The starting design was a 64-residue minibinder against an acyltransferase from Hallerella, whose sequence here may represent a single domain. All structures were computed, and every effect on binding reflects a calculated assessment of the interface rather than a measurement.

Target sequence: MRIVRKILRKAAMIFRRAFYRILSDAHVSGKPINSSPLLAQGAGKISFAKNVHVGVENDADFWNSYAFFNPRNENAKIEIAENVWVGNRFVAIAEGPGIFIGKNTLIGNGVKIYDSDFHSTAPEVRLSAMPKRAAVKIAENVWIGDNVMILKGSEIAEHSVVAAGAVVAGKFPAGVILGGVPAKIIGEVHG

Starting design: SEEAFKALVVESIVTAGAMGNLDDVLDILQELGIDDETTEMVMDAIETKTPEETKEILREILNN

The binder laid two helices against a helical stretch of the target rich in hydrophobic and basic residues. From its first helix, F5 met target V4 and I7, while L8, S12, T15 and A16 covered target A11, I14 and F15, and M19 reached target A18 and R21. From its second helix, I28 and L32 rested on target I7, and D24, D27 and E31 formed salt bridges with target K6, K10 and R17. Each round altered the best design so far, called the incumbent.

## Round 1

Changing T to Q at position 15 and D to E at position 27 gave a design that ranked worse. Binder T15 had rested on target I14 and F15, and D27 had paired with target K10. Both replacements were longer and may have fitted less well, but the variant could not be placed reliably. The starting design remained the incumbent.

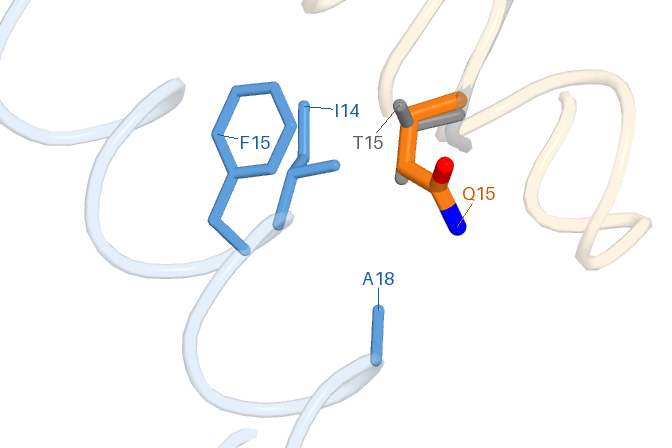
T to Q at binder position 15 near target I14, F15 and A18, with the old side chain in gray, the new one in orange and target residues in blue. Dashes in these pictures mark polar contacts in a single prediction; some don't hold up in repeat predictions, and the text doesn't count them.

## Round 2

With S to A at position 12, the design scored level with the incumbent. The alanine touched target A11 and F15, as the serine had, and binder F5 and L8 gained contacts with target L8 and F15, respectively. The hydroxyl thus seemed dispensable, but the change was not retained.

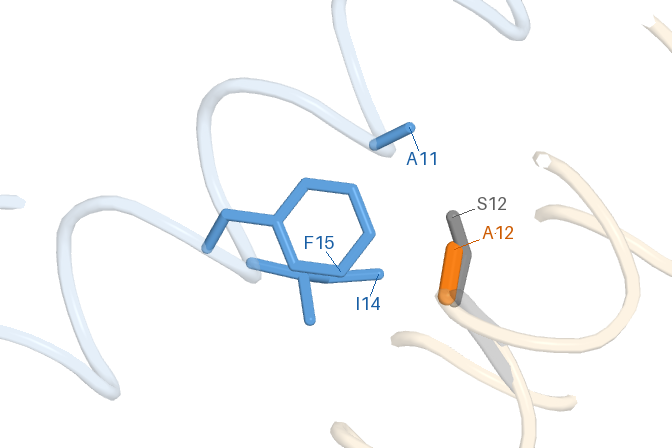
S to A at binder position 12, beside target A11, I14 and F15.

## Round 3

M to W at position 19, together with G to E at position 20, left the ranking essentially unchanged. The tryptophan kept the methionine's packing against target R21 but lost target A18, and its backbone hydrogen bond went to target K31 instead of R21. Binder E20 also made a backbone hydrogen bond to K31, which the glycine had only grazed. Gains and losses may have cancelled, and neither change was kept.

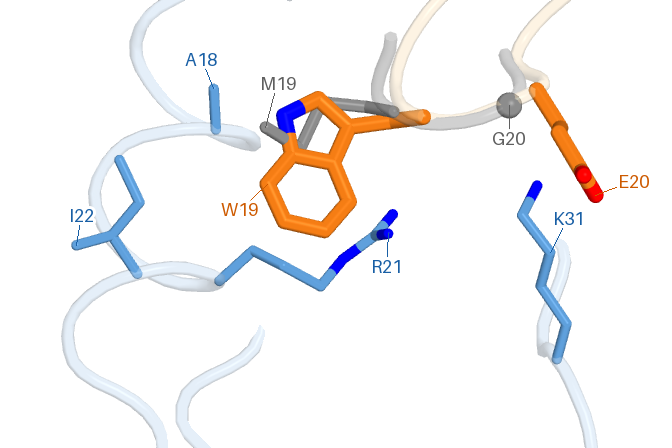
M to W at binder position 19 and G to E at 20, with target A18, R21, I22 and K31.

## Round 4

This round combined F to M at position 5, S to Q at 12, N to D at 21 and I to L at 28. It ranked far worse and was discarded, with no dependable binding geometry. Binder F5 and I28 had both lain on target I7, and S12 on target A11 and F15. Reshaping these contacts together may have spoiled the fit, though no single change could be blamed.

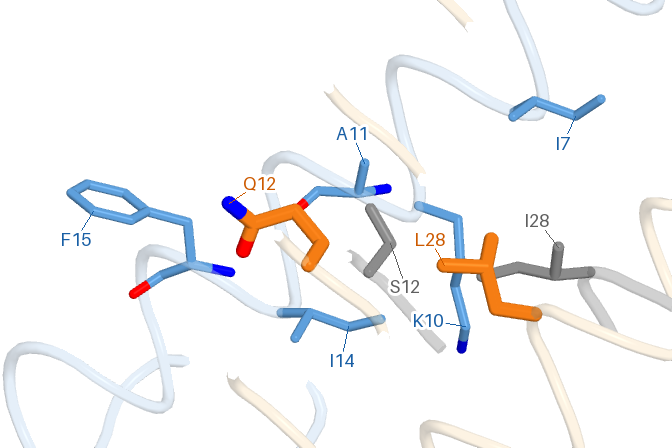
S to Q at binder position 12 and I to L at 28, with target I7, K10, A11, I14 and F15.

## Round 5

A variant carrying F to L at position 5, L to R at 8, V to I at 9 and D to P at 27 scored far below the incumbent and was dropped. Its placement was uncertain. Arginine put a charge where leucine had met target A11, while proline removed the partner of target K10 and could have distorted the binder's second helix. Either was a plausible cause.

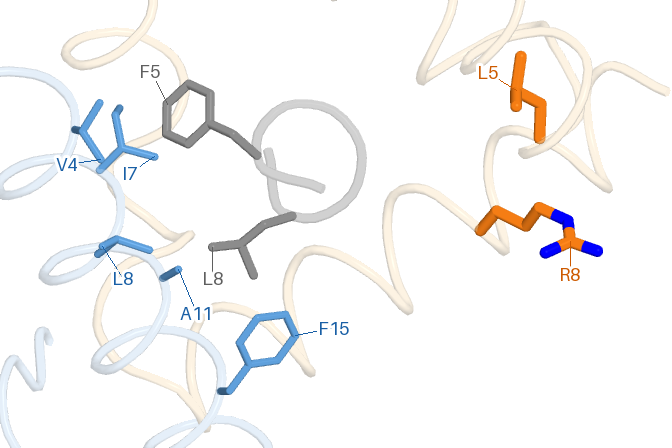
F to L at binder position 5 and L to R at 8, overlaid on the earlier design's pose, with target V4, I7, L8, A11 and F15.

## Round 6

S to T at position 12 and N to E at position 21 made no appreciable difference to the ranking. The threonine added target I14 to the serine's contacts, but the glutamate, like the asparagine, only brushed target R17 and K31. Binder D27 and E31 lost their packing on target K6, I7 and K10, perhaps offsetting the gain. The incumbent stood.

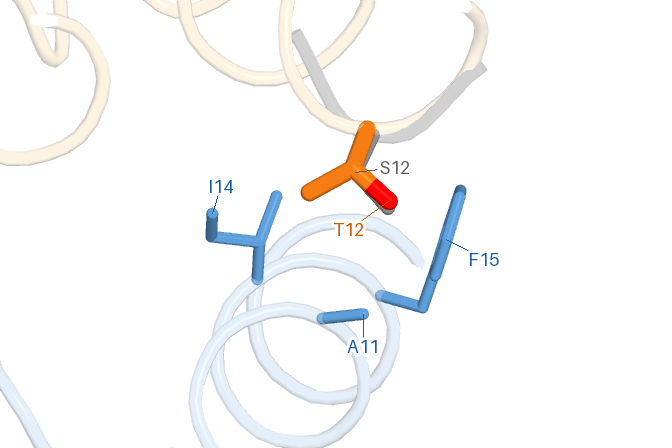
S to T at binder position 12, beside target A11, I14 and F15.

## Round 7

The design ranked far worse after S to I at position 12, N to Q at 21, D to F at 27 and I to F at 28. No credible complex emerged, and the changes were rejected. They added bulk opposite target I7, K10 and A11 and removed an acid paired with K10, suggesting that greater hydrophobicity could not substitute for shape and charge matching.

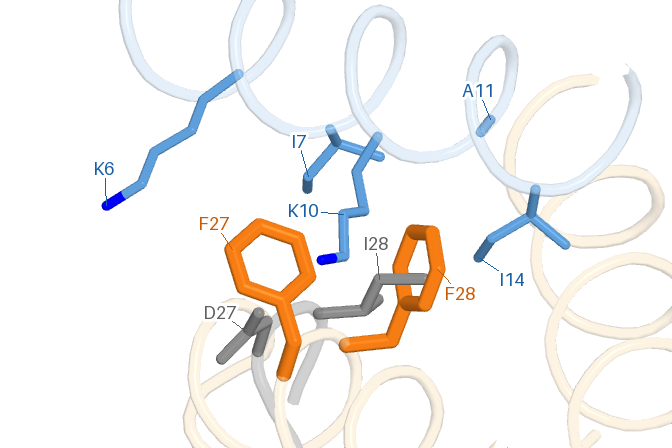
I to F at binder position 28 and D to F at 27, with target K6, I7, K10, A11 and I14.

## Round 8

Pairing S to A at position 12 with N to E at position 21 produced a design that ranked better and became the incumbent. Binder E21 now formed a salt bridge with target R17. Binder A12 stayed on target A11 and F15, F5 gained target L8, and binder L8 and E11 gained target F15. Alanine alone had been neutral, as had glutamate alongside threonine, so the benefit appeared to need both changes. The small side chain may have let the binder settle where E21 could reach the arginine.

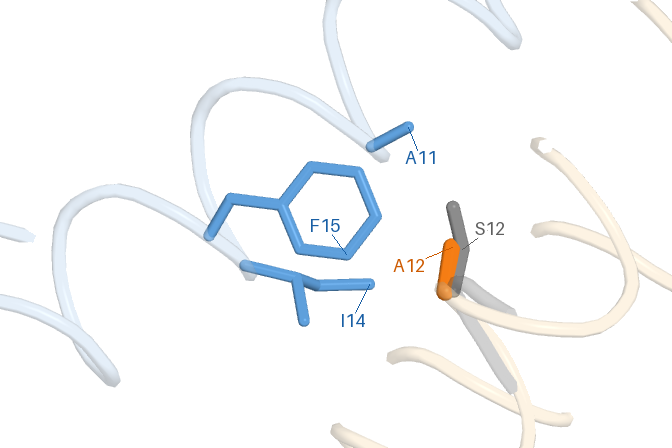
S to A at binder position 12, with target A11, I14 and F15.

## Round 9

With A to N at position 12 and A to K at position 16, the variant fell far below the incumbent and was set aside. The two alanines had sat against target A11, I14 and F15. Larger polar groups probably suited this hydrophobic patch poorly, and lysine brought positive charge toward a basic helix, but the model was too uncertain to confirm this.

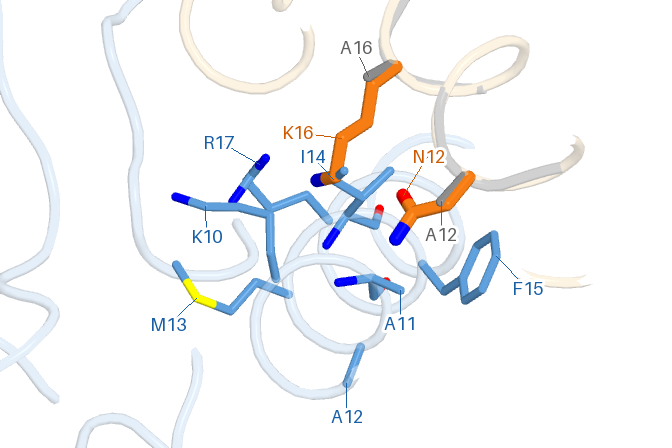
A to N at binder position 12 and A to K at 16, overlaid on the earlier design's pose, with target K10, A11, A12, M13, I14, F15 and R17.

## Round 10

The next changes were A to F at position 12, A to I at 16, M to E at 19 and G to W at 20. The result ranked far worse, lacked a trustworthy pose and was not kept. Crowding at the two alanine sites was a possible cause, as was losing the methionine that had lain across target R17, A18 and R21.

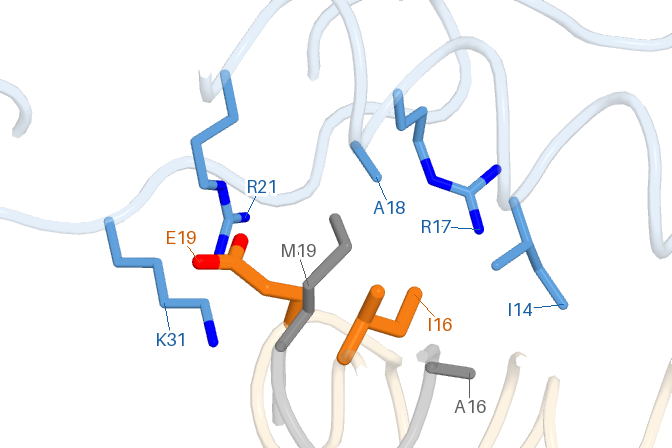
M to E at binder position 19 and A to I at 16, overlaid on the earlier design's pose, with target I14, R17, A18, R21 and K31.

## Round 11

A to S at position 12, E to N at 21, D to L at 24 and L to M at 32 together scored far below the incumbent, which was retained. No convincing interface was modelled. The first two changes restored starting residues, so the steep drop may have owed more to the others. Leucine could not reproduce the salt bridges from binder D24 to target K10 and R17, although an effect of methionine near target I7 could not be excluded.

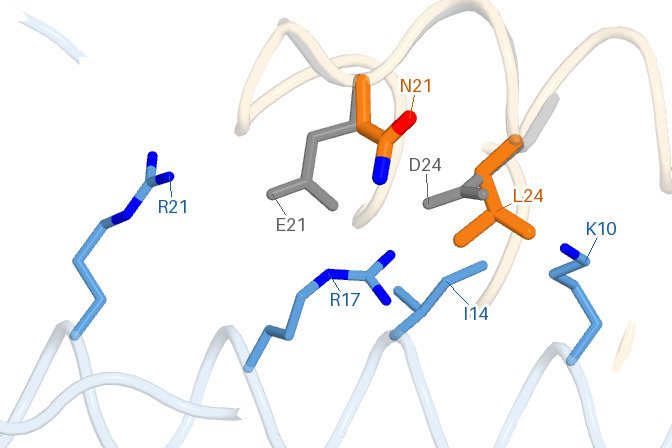
D to L at binder position 24 and E to N at 21, overlaid on the earlier design's pose, with target K10, I14, R17 and R21.

## Round 12

Changing E to A at position 31 left the design ranked about the same. In this incumbent, the glutamate's only steady contact was packing on target I7, which the alanine preserved. The charge seemed to contribute little, but the glutamate stayed.

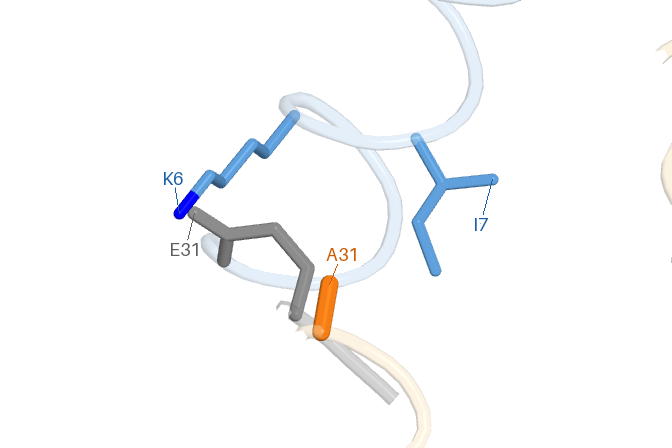
E to A at binder position 31, beside target K6 and I7.

## Round 13

The combination of A to V at position 12 and D to L at position 27 ranked far worse and was abandoned. Its position on the target was unresolved. Valine may have crowded target A11 and F15, but the similarly branched threonine had been tolerated, so losing the salt bridge from binder D27 to target K10 was also a reasonable explanation.

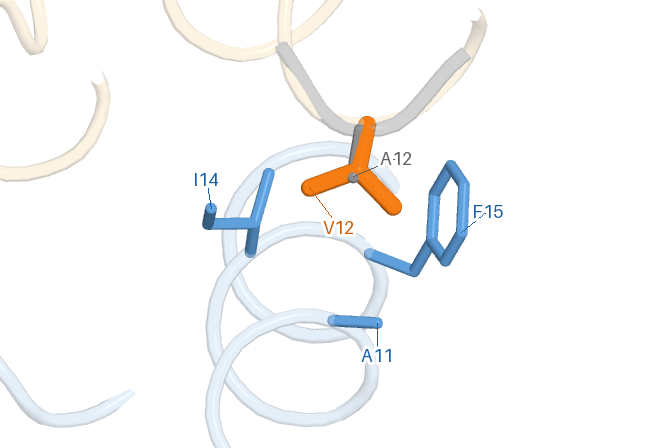
A to V at binder position 12, beside target A11, I14 and F15.

## Round 14

On its own, M to W at position 19 scored above the incumbent and was carried forward. The tryptophan kept the methionine's packing on target A18 and R21 and added a backbone hydrogen bond to target K31. It gave up target R17, against which binder E21 now packed. A broad aromatic ring plausibly suited the alanine and arginine surface. In round 3, with different neighbours, it had missed A18 and brought no net gain.

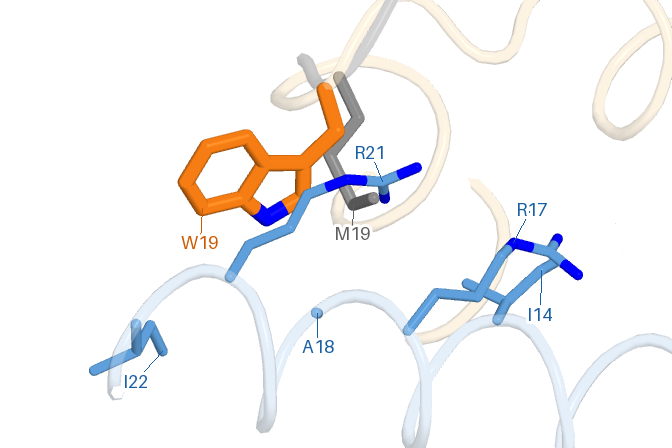
M to W at binder position 19, with target I14, R17, A18, R21 and I22.

## Round 15

Shortening E to D at position 11 had no real effect on the ranking. Both acids touched target F15 and neither formed a salt bridge, so length appeared to matter little here. The incumbent kept its glutamate.

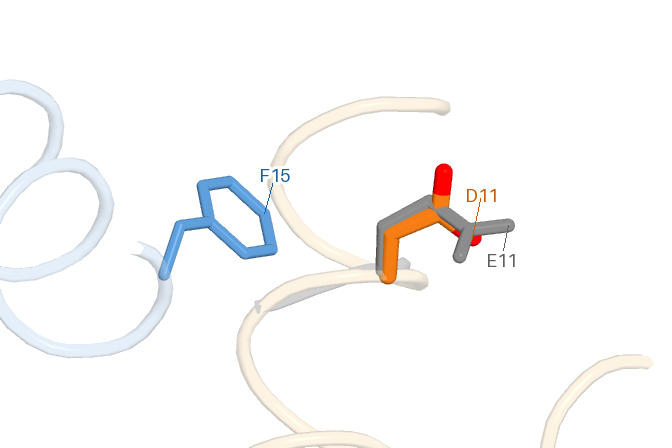
E to D at binder position 11, beside target F15.

## Round 16

A design with L to I at position 8, G to A at 17, G to E at 20 and D to E at 24 ranked better and replaced the incumbent. Binder E20 formed a salt bridge with target K31, and E24 preserved the aspartate's contacts with target K10, I14 and R17. Binder I8 kept target L8 but lost A11 and F15. Binder A17 made no lasting target contact, though alanine generally stabilizes helices relative to glycine. The new charge pair may have helped, but no change was isolated.

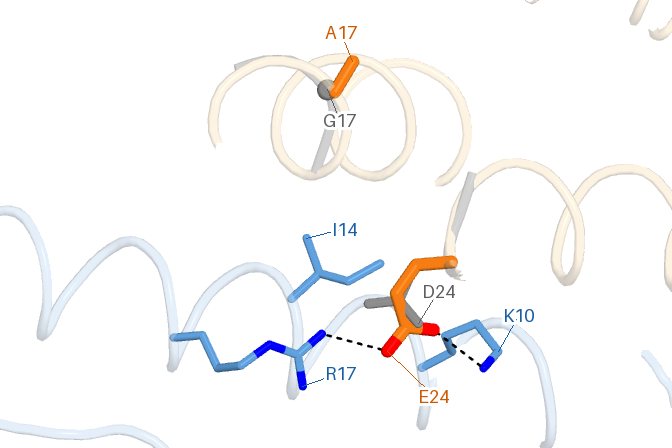
D to E at binder position 24 and G to A at 17, with target K10, I14 and R17.

## Round 17

When E was changed to D at position 21, the design scored below the incumbent, and the glutamate was retained. It had packed on target R17 and formed salt bridges with R17 and R21. The shorter aspartate lost R17 and paired with target R21 and K31, while binder E20 lost its own bridge to K31. With charge unchanged, reach appeared to be what mattered.

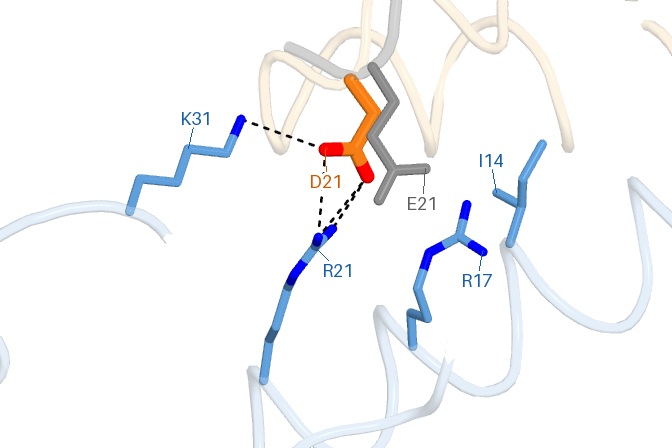
E to D at binder position 21, with target I14, R17, R21 and K31.

## Round 18

A to V at position 16 with W to L at position 19 ranked far worse, and both were rejected. The variant had no well-defined pose. Valine may have been too bulky against target I14, and leucine offered less surface than tryptophan to target A18 and R21, but the two effects could not be separated.

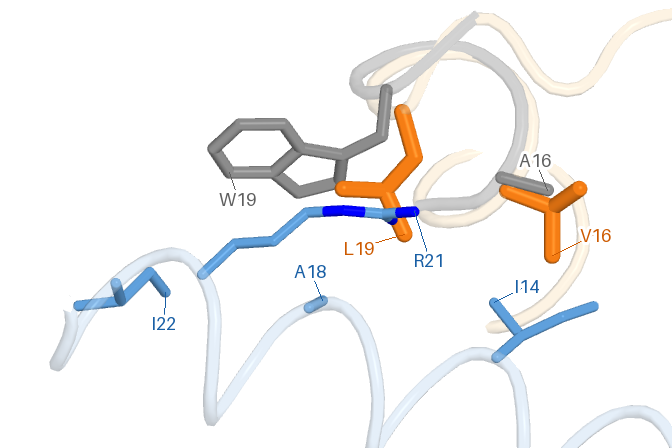
W to L at binder position 19 and A to V at 16, overlaid on the earlier design's pose, with target I14, A18, R21 and I22.

## The final design and the target's preferences

The best design was that of round 16, which also carried the changes from rounds 8 and 14. It ranked far better than the start, and its interface was predicted with confidence.

Final design: SEEAFKAIVVEAIVTAAAWEELDEVLDILQELGIDDETTEMVMDAIETKTPEETKEILREILNN

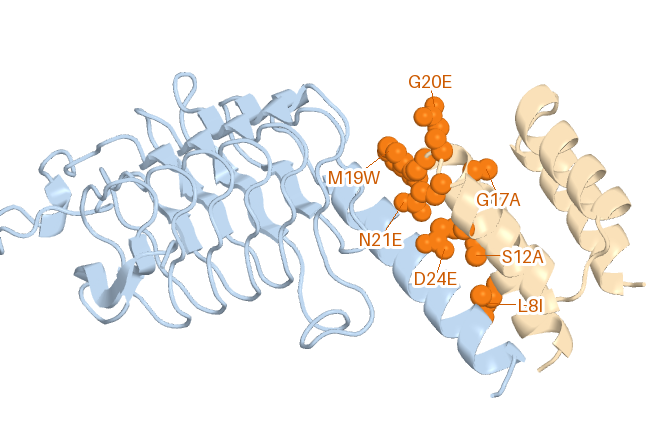
The final complex, with the target in pale blue, the binder in pale orange and side chains differing from the start as orange spheres.

The predictions favored a close fit along the target's hydrophobic stripe. Binder F5, I8 and L32 covered target V4, I7 and L8, while the compact A12, T15 and A16 met target A11, I14 and F15. A large aromatic side chain was preferred at binder position 19, against target A18 and R21. Around this core, the models favored acids facing the target's basic residues: binder E20 for K31, E21 for R17 and R21, E24 for K10 and R17, and D27 for K10. Position 21 did better with glutamate than aspartate, whereas position 11 accepted either. Position 31 tolerated alanine, although its glutamate paired with target K6 in the final model.

The predictions argued against side chains larger than threonine at binder position 12 or alanine at 16, added positive charge at the interface, and removal of the acids at 24 and 27. These cautions came from combined changes, so they were less certain for any one position.